How can a small protein hold on to a surface that mixes oily side chains with acidic ones? It must cover the nonpolar patches while giving any polar group it buries a new partner. The target here is a DUF3846 domain-containing protein from Bacillus, and the binder is a 70-residue helical miniprotein. All structures and binding effects here are computed, not measured.

Target: MSETIRLIQIDGKTAYIKEVPNTLESLKDLIGGGYLESFPFGFGFIGLCDEDGLMKELPKNPLGIAGLMIVSKYDSTRHGELGSLTDEDIEQIQSLIVQKGIHFLK

Starting binder: LSEKERAVLAQALKAIEPMLDFDRAFNKKYPGASKTQEAADEGDPEPYLASLARRIRNFLSMFLDVELNQ

The predicted pose of the binder on its target:
């Protein structure tokens, strides 16, 4: 049905490159199954995490985000659909998160 | 505002604006993805606005700290 997209999942100090169906269910699963909250992650990149992460007292990662989070890209031409990260996007995000002690497993 | 401060704020707006566009479009595409957004659509916007203000404040605090002090 939906094409897959490539994005980054951050779990504590470890980042993973994931390819998942571009669906609400897949996105919810990557953040632990809860409601979704977005936040800015730089120009063109969007962070997503558990909307209730602070209330649930989920452990914060080095970026200050409670629980699991994902990083993807978006622009206004996509009408609410996330885009797939390129290799260049991943390297750019890597340089940002390494400064906070977060490293890719793969 | 100084030239540097204007430039940093312009860069912050470039990051915040796509997030606001995404938030609106995504929650319209997937009603119920965010419970605070759903409550706002039903006439109770205060929890959503508080959440949004927190998310933007946290980003601005971190972005200004990085760009102006480091």
């Amino acid at each position: 049905m939906s094409e897959t997209i490539r994005l980054i999942q951050i779990d504590g100090k470890t980042a993973y490159i994931k390819e998942v169906p571009n669906t609400l269910e897949s996105l919810k699963d990557l953040i632990g199954g809860g409601y979704l909250e977005s936040f800015p992650f730089g120009f063109g990149f969007i962070g997503l995490c558990d909307e209730d992460g602070l209330m649930k007292e989920l452990p914060k990662n080095p970026l200050g985000i409670a629980g699991l989070m994902i990083v993807s890209k978006y622009d206004s031409t996509r009408h609410g659909e996330l885009g797939s990260l390129t290799d260049e996007d991943i390297e750019q995000i890597q340089s940002l998160i390494v400064q906070k002690g977060i490293h890719f497993l793969k | 505002l100084s030239e540097k401060e204007r430039a940093v704020l312009a860069q912050a707006l470039k990051a915040i604006e796509p997030m606001l566009d995404f938030d609106r479009a995504f929650n319209k595409k997937y009603p119920g993805a965010s419970k605070t957004q759903e409550a706002a659509d039903e006439g109770d916007p205060e929890p959503y606005l508080a959440s949004l203000a927190r998310r933007i404040r946290n980003f601005l605090s971190m972005f200004l700290d990085v760009e102006l002090n480091q």

Each variant makes two substitutions in the template, the best binder so far.

## Variant 1

Could lysine 14 to alanine and methionine 19 to tryptophan weaken predicted binding? In the binder's first helix, Lys14 rests on target Phe43, and Met19 on target Phe39 and Pro40.

Result: Unlikely; binding is predicted to strengthen greatly, and this variant becomes the template. Ala14 makes no steady contact. Trp19 keeps methionine's partners and adds hydrogen bonds to target Ser38 and Tyr74. Its broad ring probably suits this partly polar patch, though the substitutions are not tested separately.

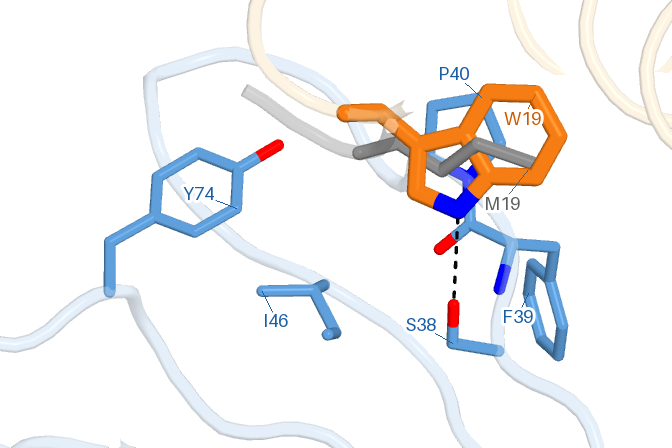
Methionine 19 to tryptophan (old side chain gray, new orange) beside target Ser38, Phe39, Pro40 and Tyr74 (blue). In every panel, a dashed line is a polar contact in that particular model; the discussion ignores those that don't recur across predictions.

## Variant 2

How do glycine 32 to threonine and serine 34 to lysine rate? In the binder's loop, Gly32 grazes target Tyr35, and Ser34 hydrogen-bonds to target Glu51.

Result: Very harmful, by prediction. Thr32 makes only glancing contacts, and Lys34 lies against target Leu36 and Glu37 without bonding to Glu51. The loop may need serine's hydroxyl, glycine's flexibility, or both.

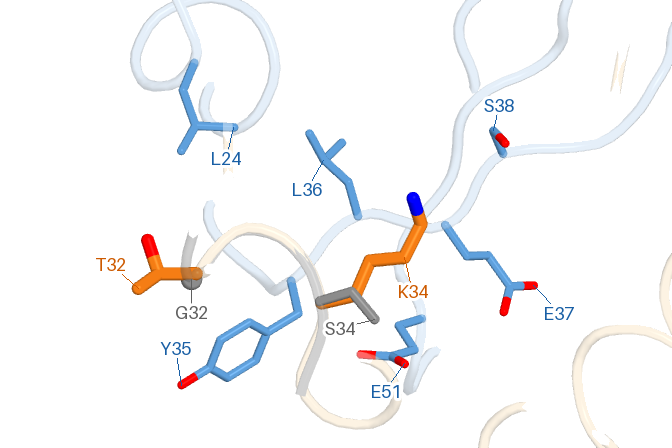
Glycine 32 to threonine and serine 34 to lysine, near target Tyr35, Leu36, Glu37 and Glu51.

## Variant 3

Would aspartate 21 to leucine and serine 34 to valine make the modelled binder hold less well? Binder Asp21 brushes target His79, while Ser34 bonds to target Glu51.

Result: Yes, less well, the prediction says. Leu21 has no steady partner, and Val34 cannot hydrogen-bond through its side chain. Both replacements of Ser34 forfeit that bond, suggesting that it matters.

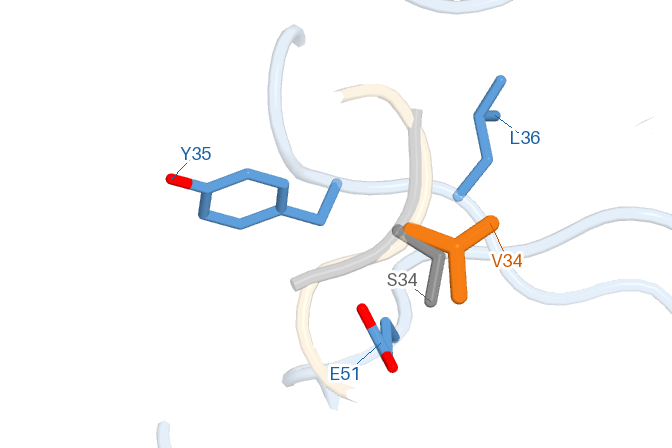
Serine 34 to valine, near target Tyr35, Leu36 and Glu51.

## Variant 4

Do phenylalanine 26 to tryptophan and arginine 54 to valine gain or lose computed affinity? Binder Phe26 sits against target Leu27, and Arg54, in the third helix, forms a salt bridge with target Glu37.

Result: The predicted loss is large. Trp26 reaches target Leu24, Leu36, Leu48 and Gly80, but Val54 has no steady contact. The missing salt bridge may outweigh the new packing, or the larger ring may fit poorly.

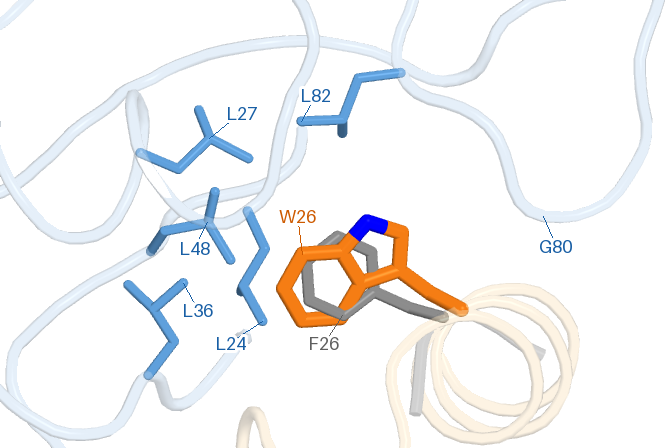
Phenylalanine 26 to tryptophan, among target Leu24, Leu27, Leu36 and Leu48.

## Variant 5

Could tryptophan 19 to valine and phenylalanine 22 to serine weaken the modelled interaction? Binder Trp19 covers target Ser38 to Pro40 and bonds to Tyr74; Phe22 nestles among target Ile46, Tyr74, Gly80, Glu81 and Leu82.

Result: Yes, it is expected to weaken sharply. Val19 touches only target Ile46, and Ser22 only Tyr74. Removing both rings probably leaves this surface underfilled.

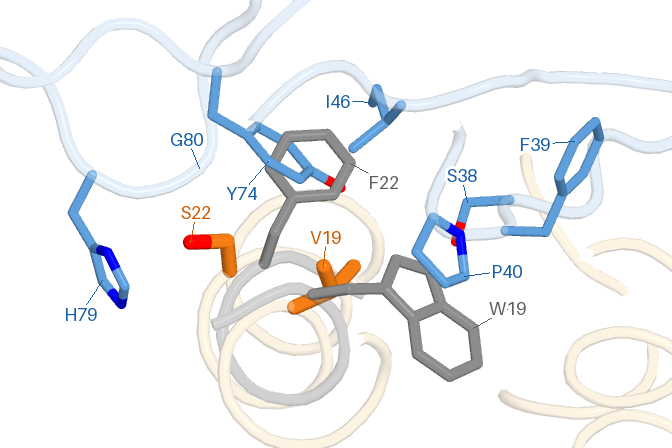
Tryptophan 19 to valine and phenylalanine 22 to serine, near target Ser38, Pro40, Ile46 and Tyr74.

## Variant 6

How do phenylalanine 22 to leucine and phenylalanine 63 to tyrosine rate? Binder Phe22 occupies the patch around target Ile46 and Leu82, and Phe63 lies on target Gly42 and Phe43.

Result: Very harmful, the model predicts. Leu22 contacts target Tyr74 and His79 but misses Ile46 and Leu82, while Tyr63 loses Phe43. Position 22 may need a ring, though tyrosine's added hydroxyl could also contribute.

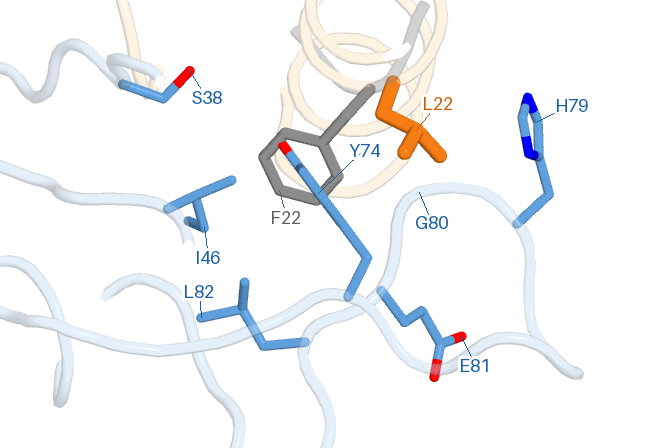
Phenylalanine 22 to leucine, near target Ile46, Tyr74, His79 and Leu82.

## Variant 7

Would aspartate 23 to tyrosine and tyrosine 30 to tryptophan reduce predicted binding? Binder Asp23 hydrogen-bonds to target Ser38; Tyr30 touches target Leu24 and bonds to the Asn22 backbone.

Result: Yes, greatly, in the model. Tyr23 merely leans on target Ser38, and Trp30 spreads over target Asn22, Thr23, Leu24 and Leu27. Both hydrogen bonds vanish, and bulk apparently does not compensate.

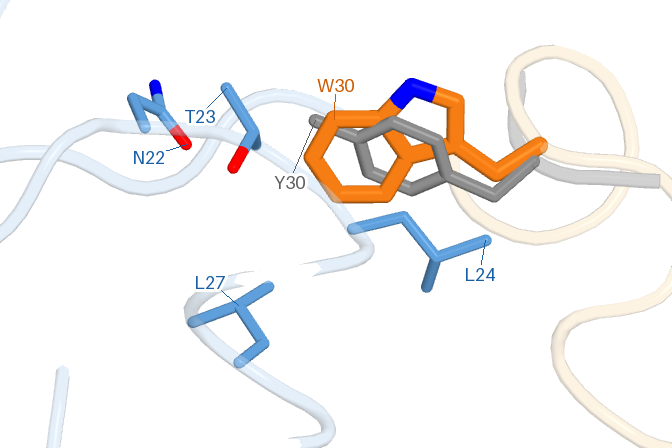
Tyrosine 30 to tryptophan, near target Asn22, Thr23, Leu24 and Leu27.

## Variant 8

Do arginine 55 to methionine and glutamine 70 to leucine gain or lose modelled affinity? Binder Arg55 pairs with target Glu37, touches Phe39 and bonds to the Ser38 backbone. The binder's terminal Gln70 meets target Gln99.

Result: They lose predicted affinity. Met55 lies on target Glu37, Phe39 and Ile65 without polar bonds, and Leu70 has no steady contact. Either substitution could be responsible.

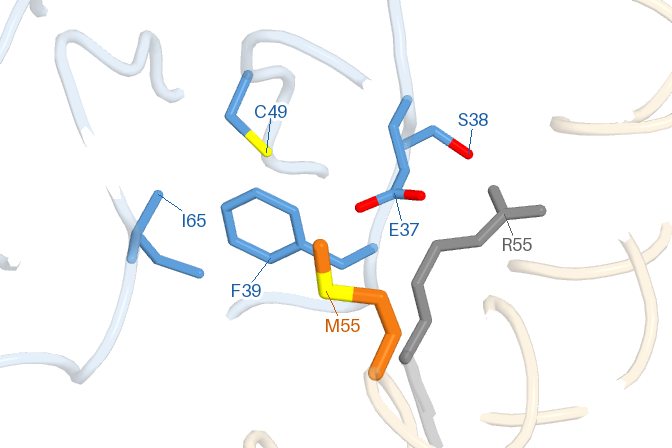
Arginine 55 to methionine, near target Glu37, Ser38, Phe39 and Ile65.

## Variant 9

Could arginine 54 to threonine and arginine 55 to asparagine weaken computed binding? Both binder arginines form salt bridges with target Glu37.

Result: Yes, a steep decline is predicted. Thr54 loses contact, while Asn55 hydrogen-bonds to target Glu37 and touches Phe39. With both bridges gone, the acid probably lacks a nearby positive charge.

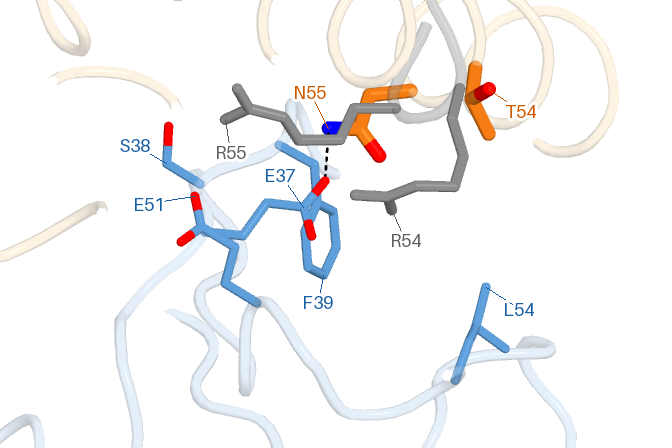
Arginine 54 to threonine and arginine 55 to asparagine, near target Glu37 and Phe39.

## Variant 10

How do methionine 62 to tryptophan and glutamate 67 to methionine rate? In the binder's third helix, Met62 touches target Phe41 and Leu63, and Glu67 touches target Phe43.

Result: Beneficial, by prediction, and this variant becomes the template. Both new residues keep the old partners. A broader ring at 62 and an uncharged chain at 67 plausibly suit this oily patch, although their separate shares are unknown.

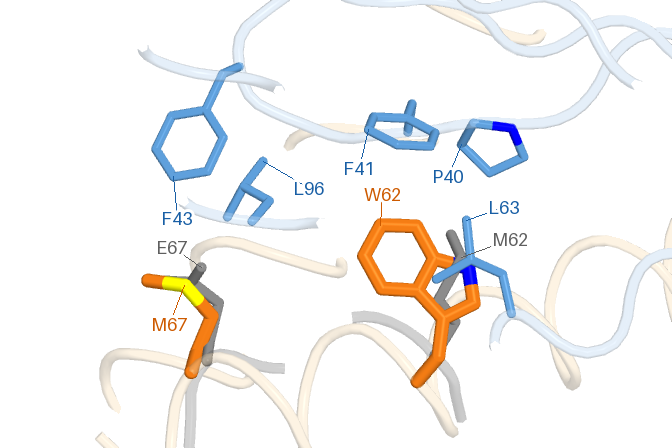
Methionine 62 to tryptophan and glutamate 67 to methionine, near target Phe41, Phe43 and Leu63.

## Variant 11

Is the variant with threonine 36 to alanine and glutamate 38 to glutamine predicted to bind less well? In the binder's second helix, Thr36 bonds to target Glu51 through backbone and side chain; Glu38 has no steady contact.

Result: No, about as well, by prediction, so the template stays. Ala36 keeps the backbone bond, which may be the one that counts. Gln38 also lacks a partner.

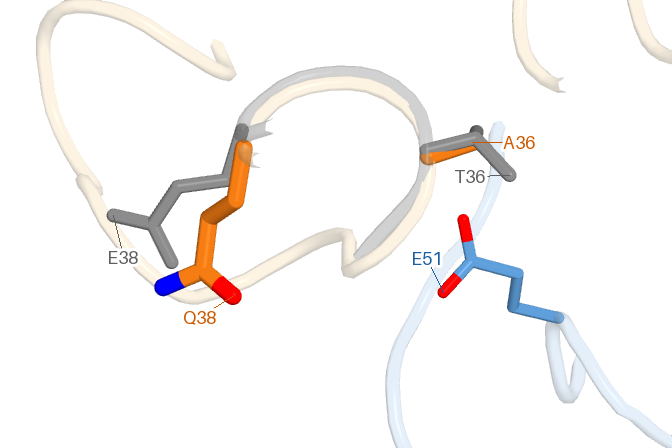
Threonine 36 to alanine and glutamate 38 to glutamine, with target Glu51.

## Variant 12

Do proline 18 to alanine and threonine 36 to alanine gain or lose computed affinity? Binder Pro18 rests on target Tyr74, and Thr36 bonds to target Glu51.

Result: Neither gain nor loss is predicted. Ala18 only skims target Tyr74, and Ala36 again retains its backbone bond. Neither original side chain seems essential.

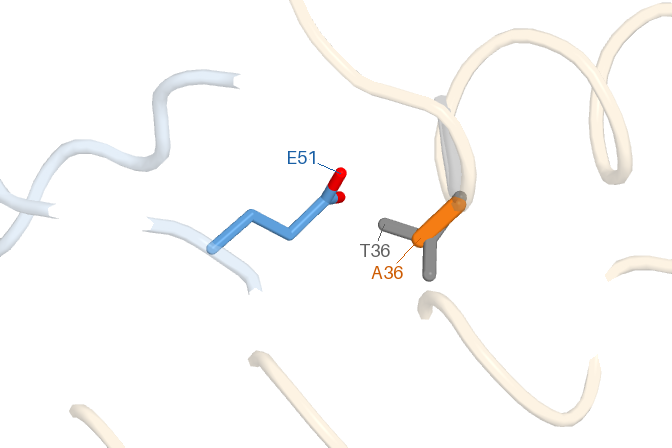
Threonine 36 to alanine, beside target Glu51.

## Variant 13

Could phenylalanine 59 to isoleucine and valine 66 to alanine weaken the modelled interaction? Binder Phe59 spans target Pro40, Phe41 and Gly42; Val66 meets target Leu96, Gln99 and Lys100.

Result: Yes, it is expected to weaken greatly. Ile59 reaches only target Pro40, and Ala66 loses steady contact. The smaller side chains probably loosen the third helix's grip.

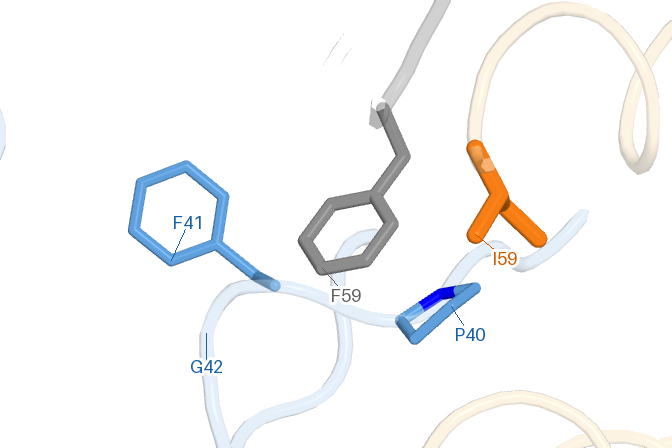
Phenylalanine 59 to isoleucine, near target Pro40, Phe41 and Gly42.

## Variant 14

How do aspartate 21 to asparagine and asparagine 58 to valine rate? Binder Asp21 has no steady partner; Asn58 touches target Gly64 and bonds to the Leu63 backbone.

Result: Neutral, as computed. Asn21 stays unengaged, and Val58 keeps the contact with target Gly64. The lost hydrogen bond appears dispensable.

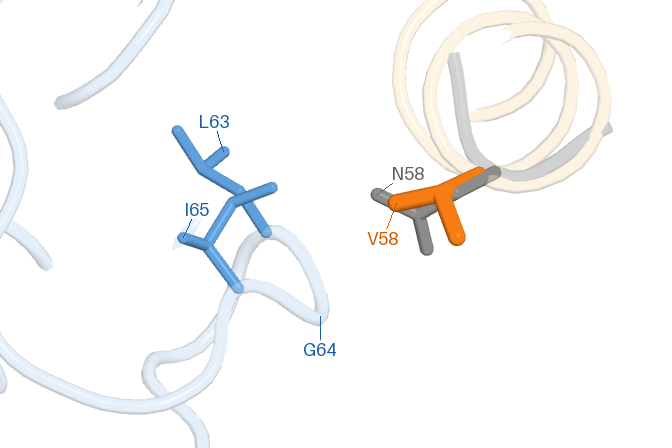
Asparagine 58 to valine, near target Leu63 and Gly64.

## Variant 15

Is the variant with aspartate 23 to tyrosine and tryptophan 62 to leucine predicted to bind less well? Binder Asp23 bonds to target Ser38, and Trp62 covers target Phe41 and Leu63.

Result: Yes, far less well, as modelled. Tyr23 again touches target Ser38 without bonding, and Leu62 loses Phe41. Tyr23 appears in two large declines, which makes it suspect, though it is never tested alone.

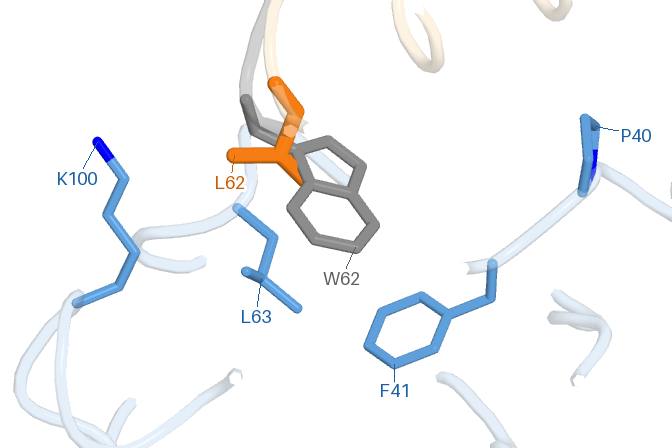
Tryptophan 62 to leucine, near target Phe41 and Leu63.

## Variant 16

Do proline 18 to isoleucine and arginine 55 to leucine gain or lose predicted affinity? Binder Pro18 touches target Tyr74; Arg55 lies on target Glu37 and Phe39 and bonds to the Ser38 backbone.

Result: Neither gain nor loss is expected. Ile18 meets target Gly44, and Leu55 keeps the packing without the hydrogen bond. With Arg54 present, position 55 apparently needs no charge. The contacts do not explain why the Met55 variant fares worse.

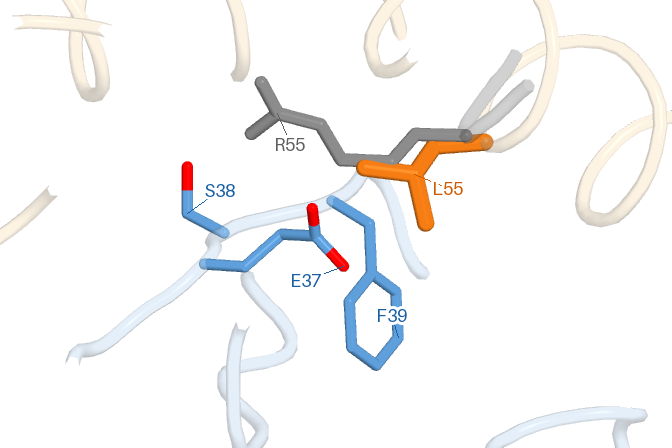
Arginine 55 to leucine, near target Glu37, Ser38 and Phe39.

## What the target wants

Variant 10 is the best design, predicted to bind far better than the start. It carries lysine 14 to alanine, methionine 19 to tryptophan, methionine 62 to tryptophan and glutamate 67 to methionine.

Final binder: LSEKERAVLAQALAAIEPWLDFDRAFNKKYPGASKTQEAADEGDPEPYLASLARRIRNFLSWFLDVMLNQ

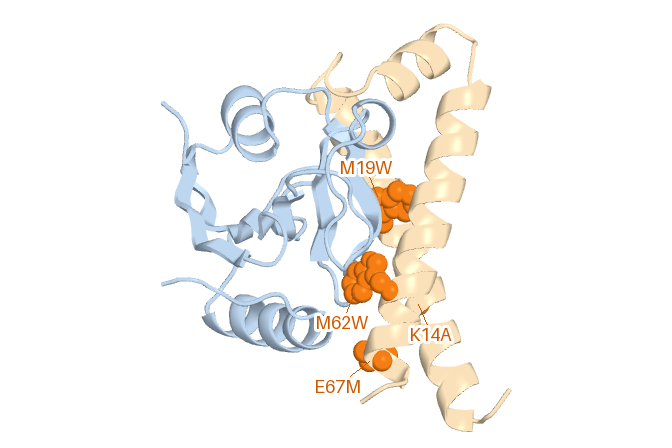
The final complex, target pale blue and binder pale orange, with side chains that differ from the start as orange spheres.

The predictions favor large nonpolar side chains along the target strand from Ser38 to Gly42 and its surroundings: binder Trp19, Phe22, Phe59 and Trp62, supported by Phe63, Val66 and Met67. They also favor well-placed polar partners: binder Asp23 for target Ser38, Ser34 for target Glu51, and Arg54 for target Glu37. Binder positions 18, 36, 38 and 58 appear tolerant, and 55 accepts leucine.

Because substitutions come in pairs, these assignments remain inferences. The predictions argue against shrinking the aromatic anchors, removing the charge at binder position 54, or trading the hydrogen bonds at 23 and 34 for bulk.